# Antibody replacements against an NAD(P)-binding domain-containing protein

The target, from *Companilactobacillus futsaii*: MQELHLKRLIFMVAMGIYNEIPASVCVQDNVDNNPAQIHNLRAAKVIEASSLDYTFLRPGFLIPGPDSVVITHRGENVSGNTTTISSVGAVAVQLVTGNLQASRDSFGLNQPTTKKI

The starting Fv, numbered sequentially along each chain: VH: EVQLQESGPSLVKPSQTLSLTCSVTGDSVLNYARSWIRKFPGNKLEYMGYIDYKDNTEYHPSLKSRISITRDTSKNQYYLQLNSVTTEDTATYYCARFISSYWGQGTSVTVSS VL: DIVLTQSPATLSVTPGDSVSLSCRASQSVDDVVHWYQQKSHESPRLLIKYSDERVSGIPSRFSGSGSGTDFTLSINSVETEDFGMYFCQQWGGDYATFGGGTKLEIK

Computed backbone of the complex, before any changes:
């Protein structure tokens, strides 16, 4: 018997579960480099195997600050080490309200970089 | 080339502390969680524990009361300390990086009077 | 304590044979099982991670499968360099454990 509880799931994991953190950021938190990430990857795999219409949020280290964010997708390297708490909330609202479409997708969320070479 | 190499005594008396060093070359000790693994006579492997770049450690529950894993980033080394050893601690000790993708050569340690 | 039981303990084969090595967990570990090879006088080498992901540089004749409690390492057309010990390891529990190993030897 199939029960329909939730059509839409927004779920927070962590950056690094796909080994997507480049050496210029924080390679130490890639799941192949740190066993602490194993359970985040397991949770993502359980949800990916379901029929739920999920979106993962993969922030870096959470800090206070403006709701400015760079979004990266699965298959792309994350762009930074930190994520503002307000930007996570803002993205979540956009996903729930339908202003941002992300069916069965995974978002890296990081502050826009202001650094140049 | 990435290399890990164990060093320390090959003979330790019961009740003493076993201290081993893993020297890392070709990679920063911070880039991976750093592990100690031992192989007993009879080919049984035991994962002893690890340390990560934030100094978080996780240890095998049977060793928790007497094991310590530490690191010295300036020397690119990490260390095993195992207190109150018995003859049951006789093993080959390996240092390895997580996921155990690189291992040292191993160092044989005998605990005997 | 999650116990990993590897079978057979010893597997005697001729180069060119295809073989399967078994690892069974005492409780579910999802797909968090890794496979290692250890040849005589060498340190262990990681072959397969997360049940079926071949590590870079490992020959394609090695493959892994399984989820939950039953896991298999397969070697298609064994080569002379493949003889040695094979260990499985799990990280699905609170701490990692290893299986007892399978010795792959020449017939």
């Amino acid at each position: 018997m199939q029960e329909l509880h939730l059509k839409r799931l927004i779920f927070m994991v962590a950056m690094g579960i796909y080994n997507e953190i480049p050496a210029s950021v924080c390679v130490q938190d890639n799941v192949d480099n740190n066993p602490a990430q194993i359970h985040n990857l397991r949770a993502a795999k359980v949800i990916e195997a379901s029929s739920l219409d999920y979106t993962f949020l993969r922030p870096g280290f959470l800090i206070p600050g403006p709701d400015s964010v760079v979004i990266t997708h699965r298959g792309e390297n994350v762009s930074g080490n930190t994520t503002t708490i307000s930007s996570v909330g803002a993205v979540a609202v956009q996903l729930v309200t339908g202003n941002l479409q992300a069916s069965r997708d995974s978002f890296g969320l990081n502050q826009p970089t202001t650094k140049k070479i | 080339e990435v290399q890990l190499q164990e060093s320390g005594p090959s003979l330790v008396k019961p009740s003493q502390t076993l201290s081993l060093t893993c020297s890392v070359t070709g990679d920063s000790v911070l880039n991976y969680a750093r592990s100690w693994i031992r192989k007993f006579p009879g080919n049984k492997l035991e994962y002893m524990g690890y340390i990560d770049y934030k100094d978080n450690t996780e240890y095998h529950p049977s060793l928790k009361s007497r094991i310590s894993i530490t690191r010295d980033t300036s020397k690119n080394q990490y260390y095993l300390q195992l207190n109150s050893v018995t003859t049951e601690d006789t093993a080959t000790y390996y240092c390895a990086r997580f996921i155990s993708s690189y291992w040292g050569q191993g160092t044989s340690v005998t605990v005997s009077s | 304590d999650i116990v990993l039981t590897q079978s057979p303990a010893t597997l005697s084969v001729t180069p060119g044979d295809s073989v399967s090595l078994s690892c069974r967990a005492s409780q579910s570990v999802d797909d968090v099982v890794h496979w290692y090879q250890q040849k005589s006088h060498e340190s262990p080498r990681l072959l397969i991670k997360y049940s079926d992901e071949r590590v870079s540089g490992i020959p394609s004749r090695f493959s892994g499968s399984g989820s939950g409690t039953d896991f298999t390492l397969s070697i298609n057309s064994v080569e002379t360099e493949d003889f040695g010990m094979y260990f499985c390891q799990q990280w699905g529990g609170d701490y990692a454990t290893f299986g007892g190993g399978t010795k792959l030897e020449i017939k």

All structures here are modelled, so every effect on binding is a prediction rather than a measurement.

## Heavy F98E + light V32E + light Y50D

Would you expect these replacements to loosen the binder's hold? Yes, the predicted hold loosens. Heavy F98 lies against target D32, N33, N34, P35 and I38, whereas glutamate reaches only P35. Light D50 gives up target L41 and puts a negative charge near target D32. These costs probably outweigh a new salt bridge from light E32 to target K45. The starting design remains the parent.

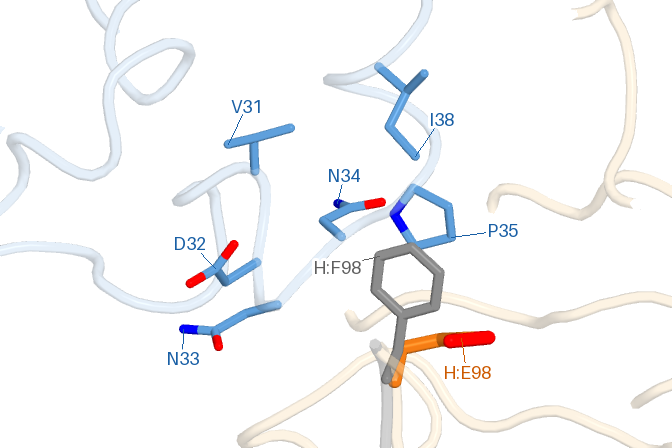
Heavy F98E beside target V31 through P35 and I38, with the old side chain gray, the new one orange and the target blue. These views use one predicted model apiece and draw its polar contacts as dashes; the text counts only contacts that most of the models share.

## Heavy N31F + heavy Y50R

In which direction, if any, does binding move? Sharply downward, by prediction. In the parent, heavy N31 touches target V27 and N33, and heavy Y50 rests on target P35. The variant cannot be placed reliably on the target, so contacts cannot explain the loss.

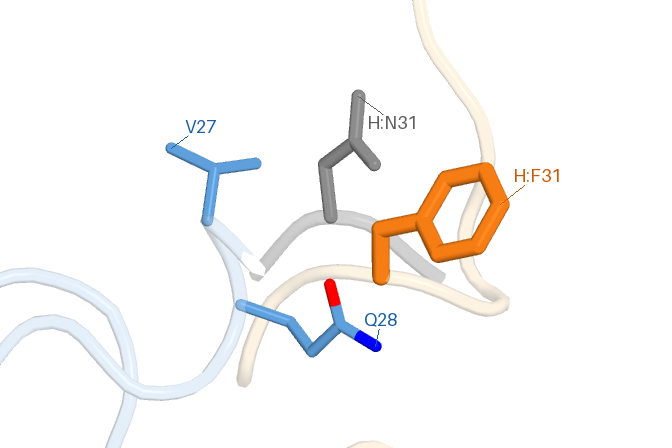
Heavy N31F with target V27 and Q28.

## Light D30F + light Y50H

Could this pair give a tighter hold? Yes, the computed hold is tighter. Light F30 trades a salt bridge with target R42 for packing against K45 and V46. Light H50 leaves target L41 and hydrogen-bonds to target D32. Hydrogen bonds also appear from heavy Y50 to the target A36 backbone and from heavy E58 to target H39, though heavy N31 and light V32 lose contacts. Covering nonpolar helix surface may help, but neither replacement is tested alone. This design becomes the parent.

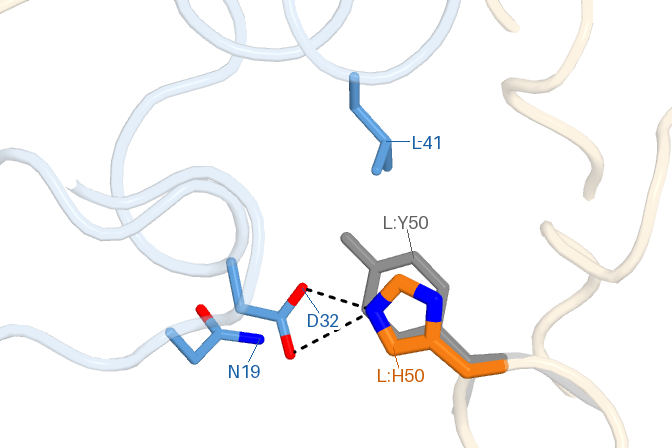
Light Y50H with target N19, D32 and L41, the old binder overlaid on the new pose.

## Heavy Y50I + heavy N56D

Do these replacements make the association less stable? Yes, modelled stability falls. Heavy I50 still touches target P35 but has no hydroxyl to bond with the A36 backbone, and heavy D52 loses target N34. Heavy position 56 makes no lasting contact either way, so the missing tyrosine is the likelier cause.

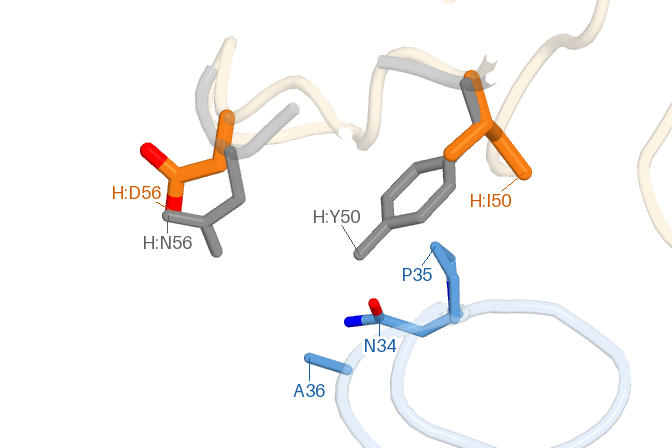
Heavy Y50I + heavy N56D with target N34, P35 and A36.

## Heavy A33L + light F30W

Would you expect this pair to loosen the hold? Yes, the predicted hold is far looser. Heavy A33 bonds backbone to backbone with target N33 and touches P35, which may leave little room for leucine. Light W30 could also disturb packing at target K45 and V46. Without a dependable model of the complex, both ideas remain conjecture.

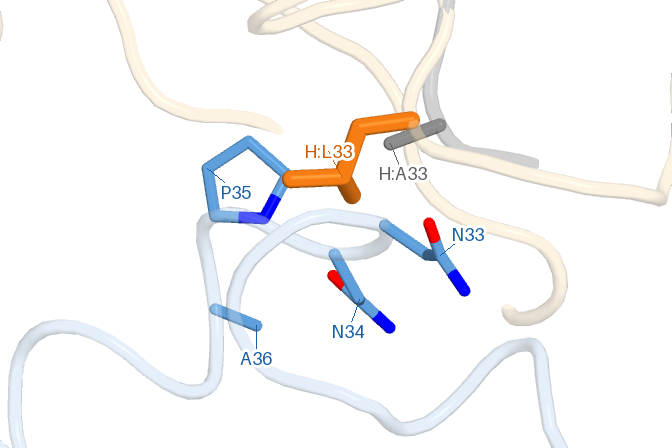
Heavy A33L overlaid on the parent's pose, with target N33 through A36.

## Heavy Y32N + heavy Y53F + heavy R97W

Which way, if any, does binding shift? Downward: computed binding deteriorates. Heavy N32 gains a hydrogen bond to target N33, but heavy F53 loses its bond and packing with target D29, and heavy W97 finds no stable contact. Bonds from heavy Y50 and D52 to target A36 and N34 also vanish, suggesting a poorer fit across CDR-H2.

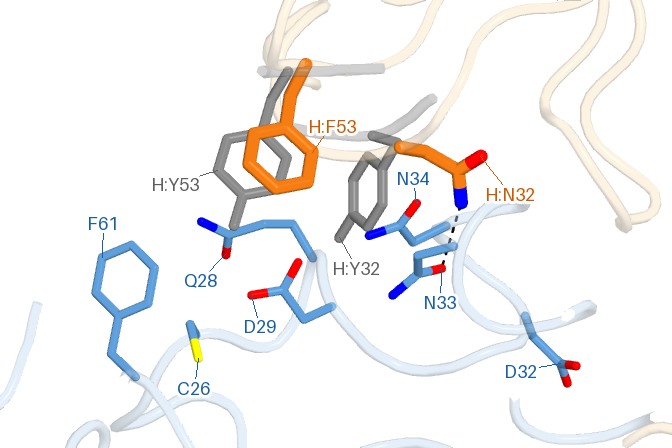
Heavy Y53F + heavy Y32N with target residues including Q28, D29, N33 and N34.

## Heavy N31S + heavy Y32R + light V32F

Could these replacements tighten the hold? Yes, a tighter hold is predicted. Where valine only grazes the helix, light F32 covers target I38, L41, R42 and K45, whose hydrocarbon portions plausibly suit a broad ring. Heavy R32 adds a hydrogen bond to target N33, and heavy K54 gains a salt bridge with target D29. Heavy position 31 stays marginal. The credit cannot be divided, and all three pass into the new parent.

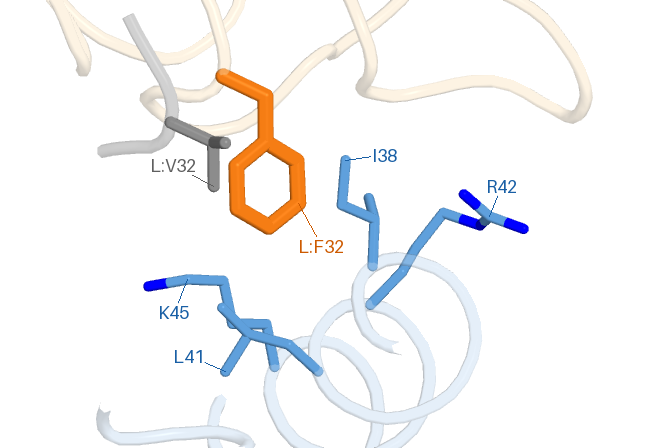
Light V32F with target I38, L41, R42 and K45.

## Heavy R32Q + light G93L

Does this pair destabilize the association? Yes, it is expected to be much less stable. Heavy Q32 touches target N33 without hydrogen-bonding to it. Light L93 keeps the backbone bond to target R42, but light F30 loses target R42 and V46, and the heavy K54 salt bridge breaks. The disturbance seems to spread beyond the replaced residues.

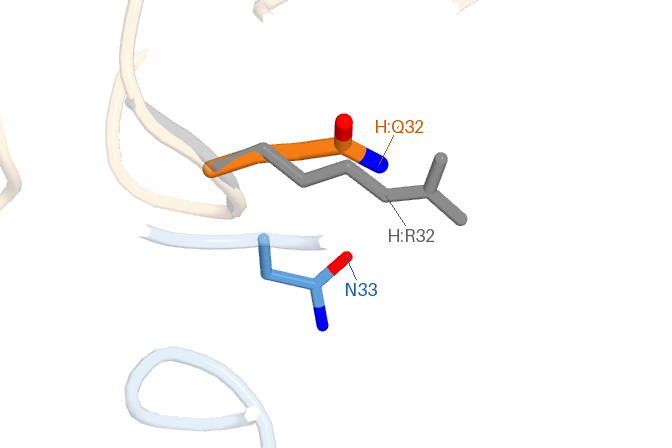
Heavy R32Q with target N33.

## Heavy Y53L + heavy E58K + light F30L

What is the direction of any change in binding? Steeply downward in the model. Heavy L53 loses target D29, heavy K58 loses target H39, and light L30 loses target V46. Heavy Y50 and D52 also shed their hydrogen bonds. The smaller side chains and the reversed charge may all contribute.

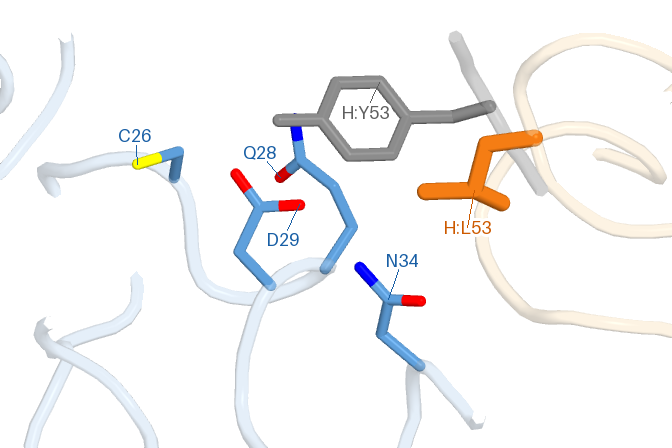
Heavy Y53L with target C26, Q28, D29 and N34.

## Heavy Y53H + heavy S101N + light F30L

Could this combination hold the target more tightly? No, the predicted hold is looser. Heavy H53 preserves the packing and hydrogen bond at target D29, and heavy position 101 makes no steady contact before or after. Light L30 again misses target V46, which hints that phenylalanine's reach matters.

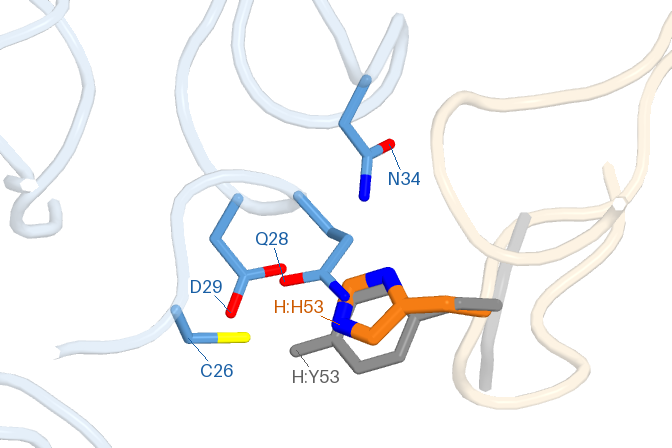
Heavy Y53H with target C26, Q28, D29 and N34.

## Heavy Y53P + heavy K54Y

Is the association less stable with these replacements? Yes, computed stability declines. Heavy P53 keeps target Q28 but loses D29. Heavy Y54 packs against and hydrogen-bonds to that aspartate, which apparently cannot make up for the original tyrosine contact and lysine salt bridge.

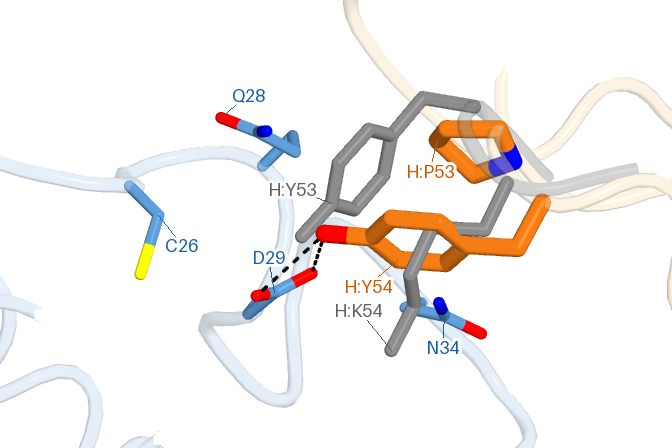
Heavy Y53P + heavy K54Y with target C26, Q28, D29 and N34.

## Heavy S31Y + heavy K54V + light F32V

Would you expect a looser hold from this design? Yes, the modelled hold loosens greatly. Light V32 merely brushes target L41, giving up the ring's broad coverage, and heavy V54 cannot form the salt bridge to target D29. Heavy Y31 hardly reaches target Q28, while heavy Y50 and D52 lose their hydrogen bonds. Losses on both chains probably add up.

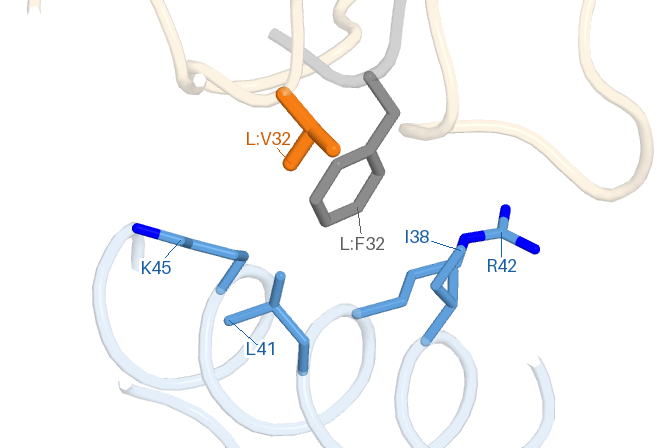
Light F32V with target I38, L41, R42 and K45.

## Heavy S31H + heavy Y53L

Does binding move up, down or neither? Far down, according to the prediction. Heavy H31, like serine, only skims target Q28. Heavy L53 again loses target D29, and neighboring bonds to target N34 and A36 disappear too. Leucine is the stronger suspect, though it is not tested alone.

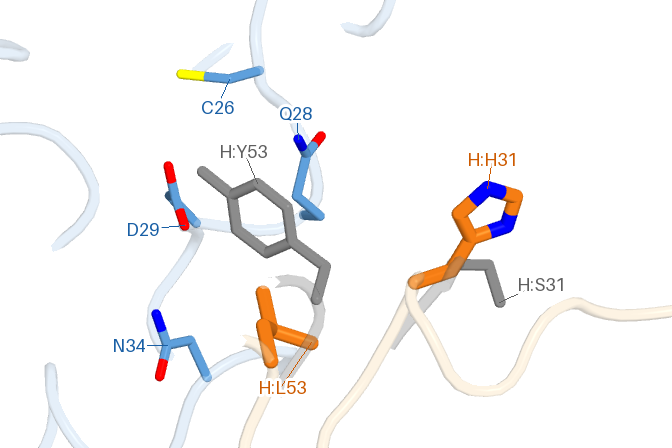
Heavy Y53L + heavy S31H with target C26, Q28, D29 and N34.

## Heavy D52N + heavy I99L

Could these replacements give a tighter hold? Yes, the computed hold tightens. Heavy N52 keeps the hydrogen bond and packing with target N34, and heavy L99 settles against target D32, which isoleucine scarcely reaches. Removing a negative charge near this acidic stretch may also help. Heavy F98 loses target N34 and I38, and light F32 also loses I38, so contacts explain the gain only partly. This design becomes the parent.

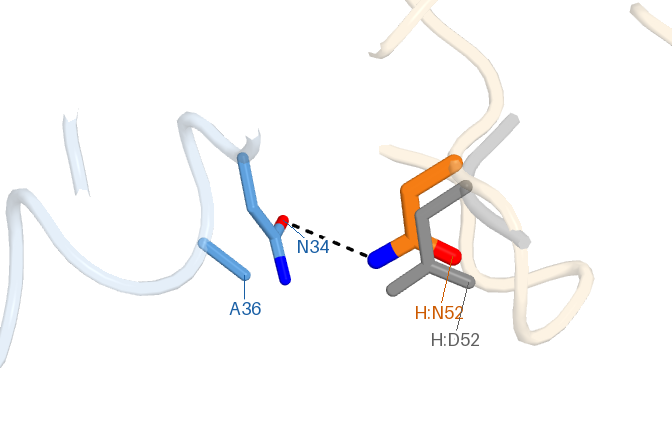
Heavy D52N with target N34 and A36.

## Heavy V29I + light G92F

Does this pair make the association less stable? No, predicted stability is about the same. Light F92 gains packing and a backbone hydrogen bond with target R42, but light F32 loses that residue and light D31 loses its salt bridge to target K45. These changes may cancel. Heavy position 29 has no lasting contact in either design, and the parent is kept.

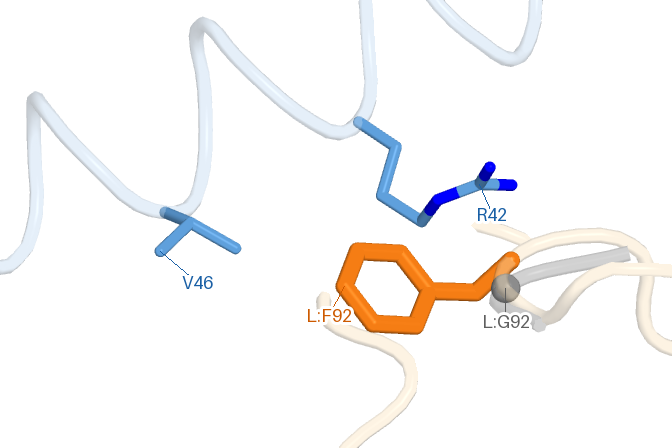
Light G92F with target R42 and V46.

## Heavy R32K + heavy Y53F

Would you expect these replacements to loosen the hold? No, the modelled hold is essentially unchanged. Heavy K32 still touches target N33 but hydrogen-bonds to the target D32 backbone instead. Heavy F53 loses the hydrogen bond to target D29 yet, unlike in the earlier Y53F design, stays packed against it. The ring may therefore matter more than its hydroxyl here. The parent is kept.

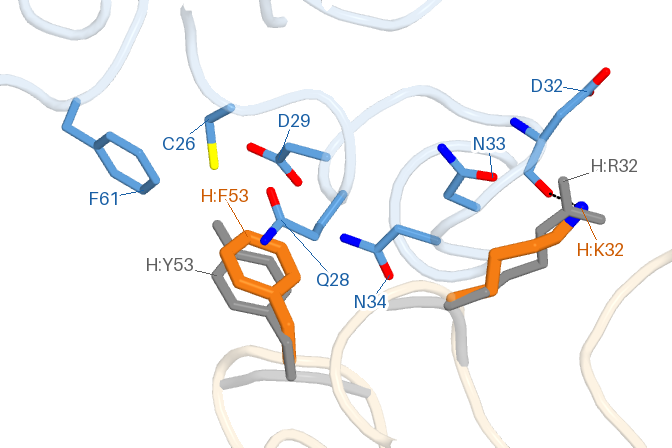
Heavy Y53F + heavy R32K with target residues including Q28, D29, D32 and N33.

## What this target wants

The best design carries heavy N31S + Y32R + D52N + I99L and light D30F + V32F + Y50H, and is predicted to bind far better than the start.

Its sequence: VH: EVQLQESGPSLVKPSQTLSLTCSVTGDSVLSRARSWIRKFPGNKLEYMGYINYKDNTEYHPSLKSRISITRDTSKNQYYLQLNSVTTEDTATYYCARFLSSYWGQGTSVTVSS VL: DIVLTQSPATLSVTPGDSVSLSCRASQSVFDFVHWYQQKSHESPRLLIKHSDERVSGIPSRFSGSGSGTDFTLSINSVETEDFGMYFCQQWGGDYATFGGGTKLEIK

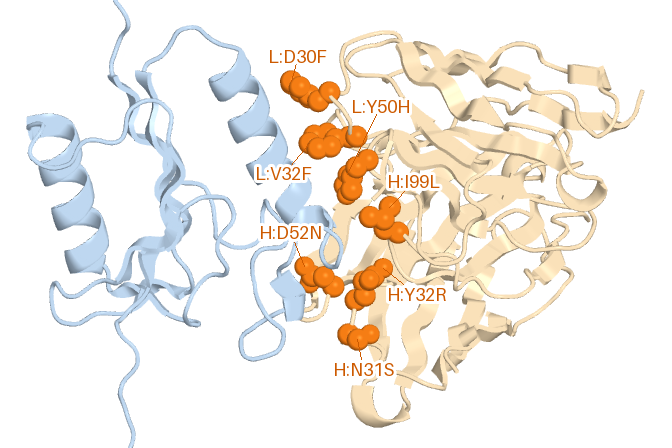
The final complex, with the target pale blue, the binder pale orange and side chains that differ from the start as orange spheres.

Along target L41 to V46, the predictions favor phenylalanines at light 30 and 32, with acidic light D31 and D94 pairing with target K45 and R42. Aromatic heavy Y50, heavy F98 and light W91 surround target P35, beside small heavy A33. Target D32 takes a salt bridge from light K49, a hydrogen bond from light H50 and packing from heavy L99.

Elsewhere, they favor hydrogen-bonding partners: a long basic residue at heavy 32 beside target N33, asparagine at heavy 52 for target N34, and glutamate at heavy 58 for target H39. Target D29 is best served by a ring at heavy 53 and lysine at heavy 54.

Because the replacements come in groups, each preference is an inference. With that limit, the predictions argue against nonaromatic residues at heavy 50 and 53, smaller side chains at light 30 and 32, acids facing target D32 and, more tentatively, added bulk at heavy 33 or light 93.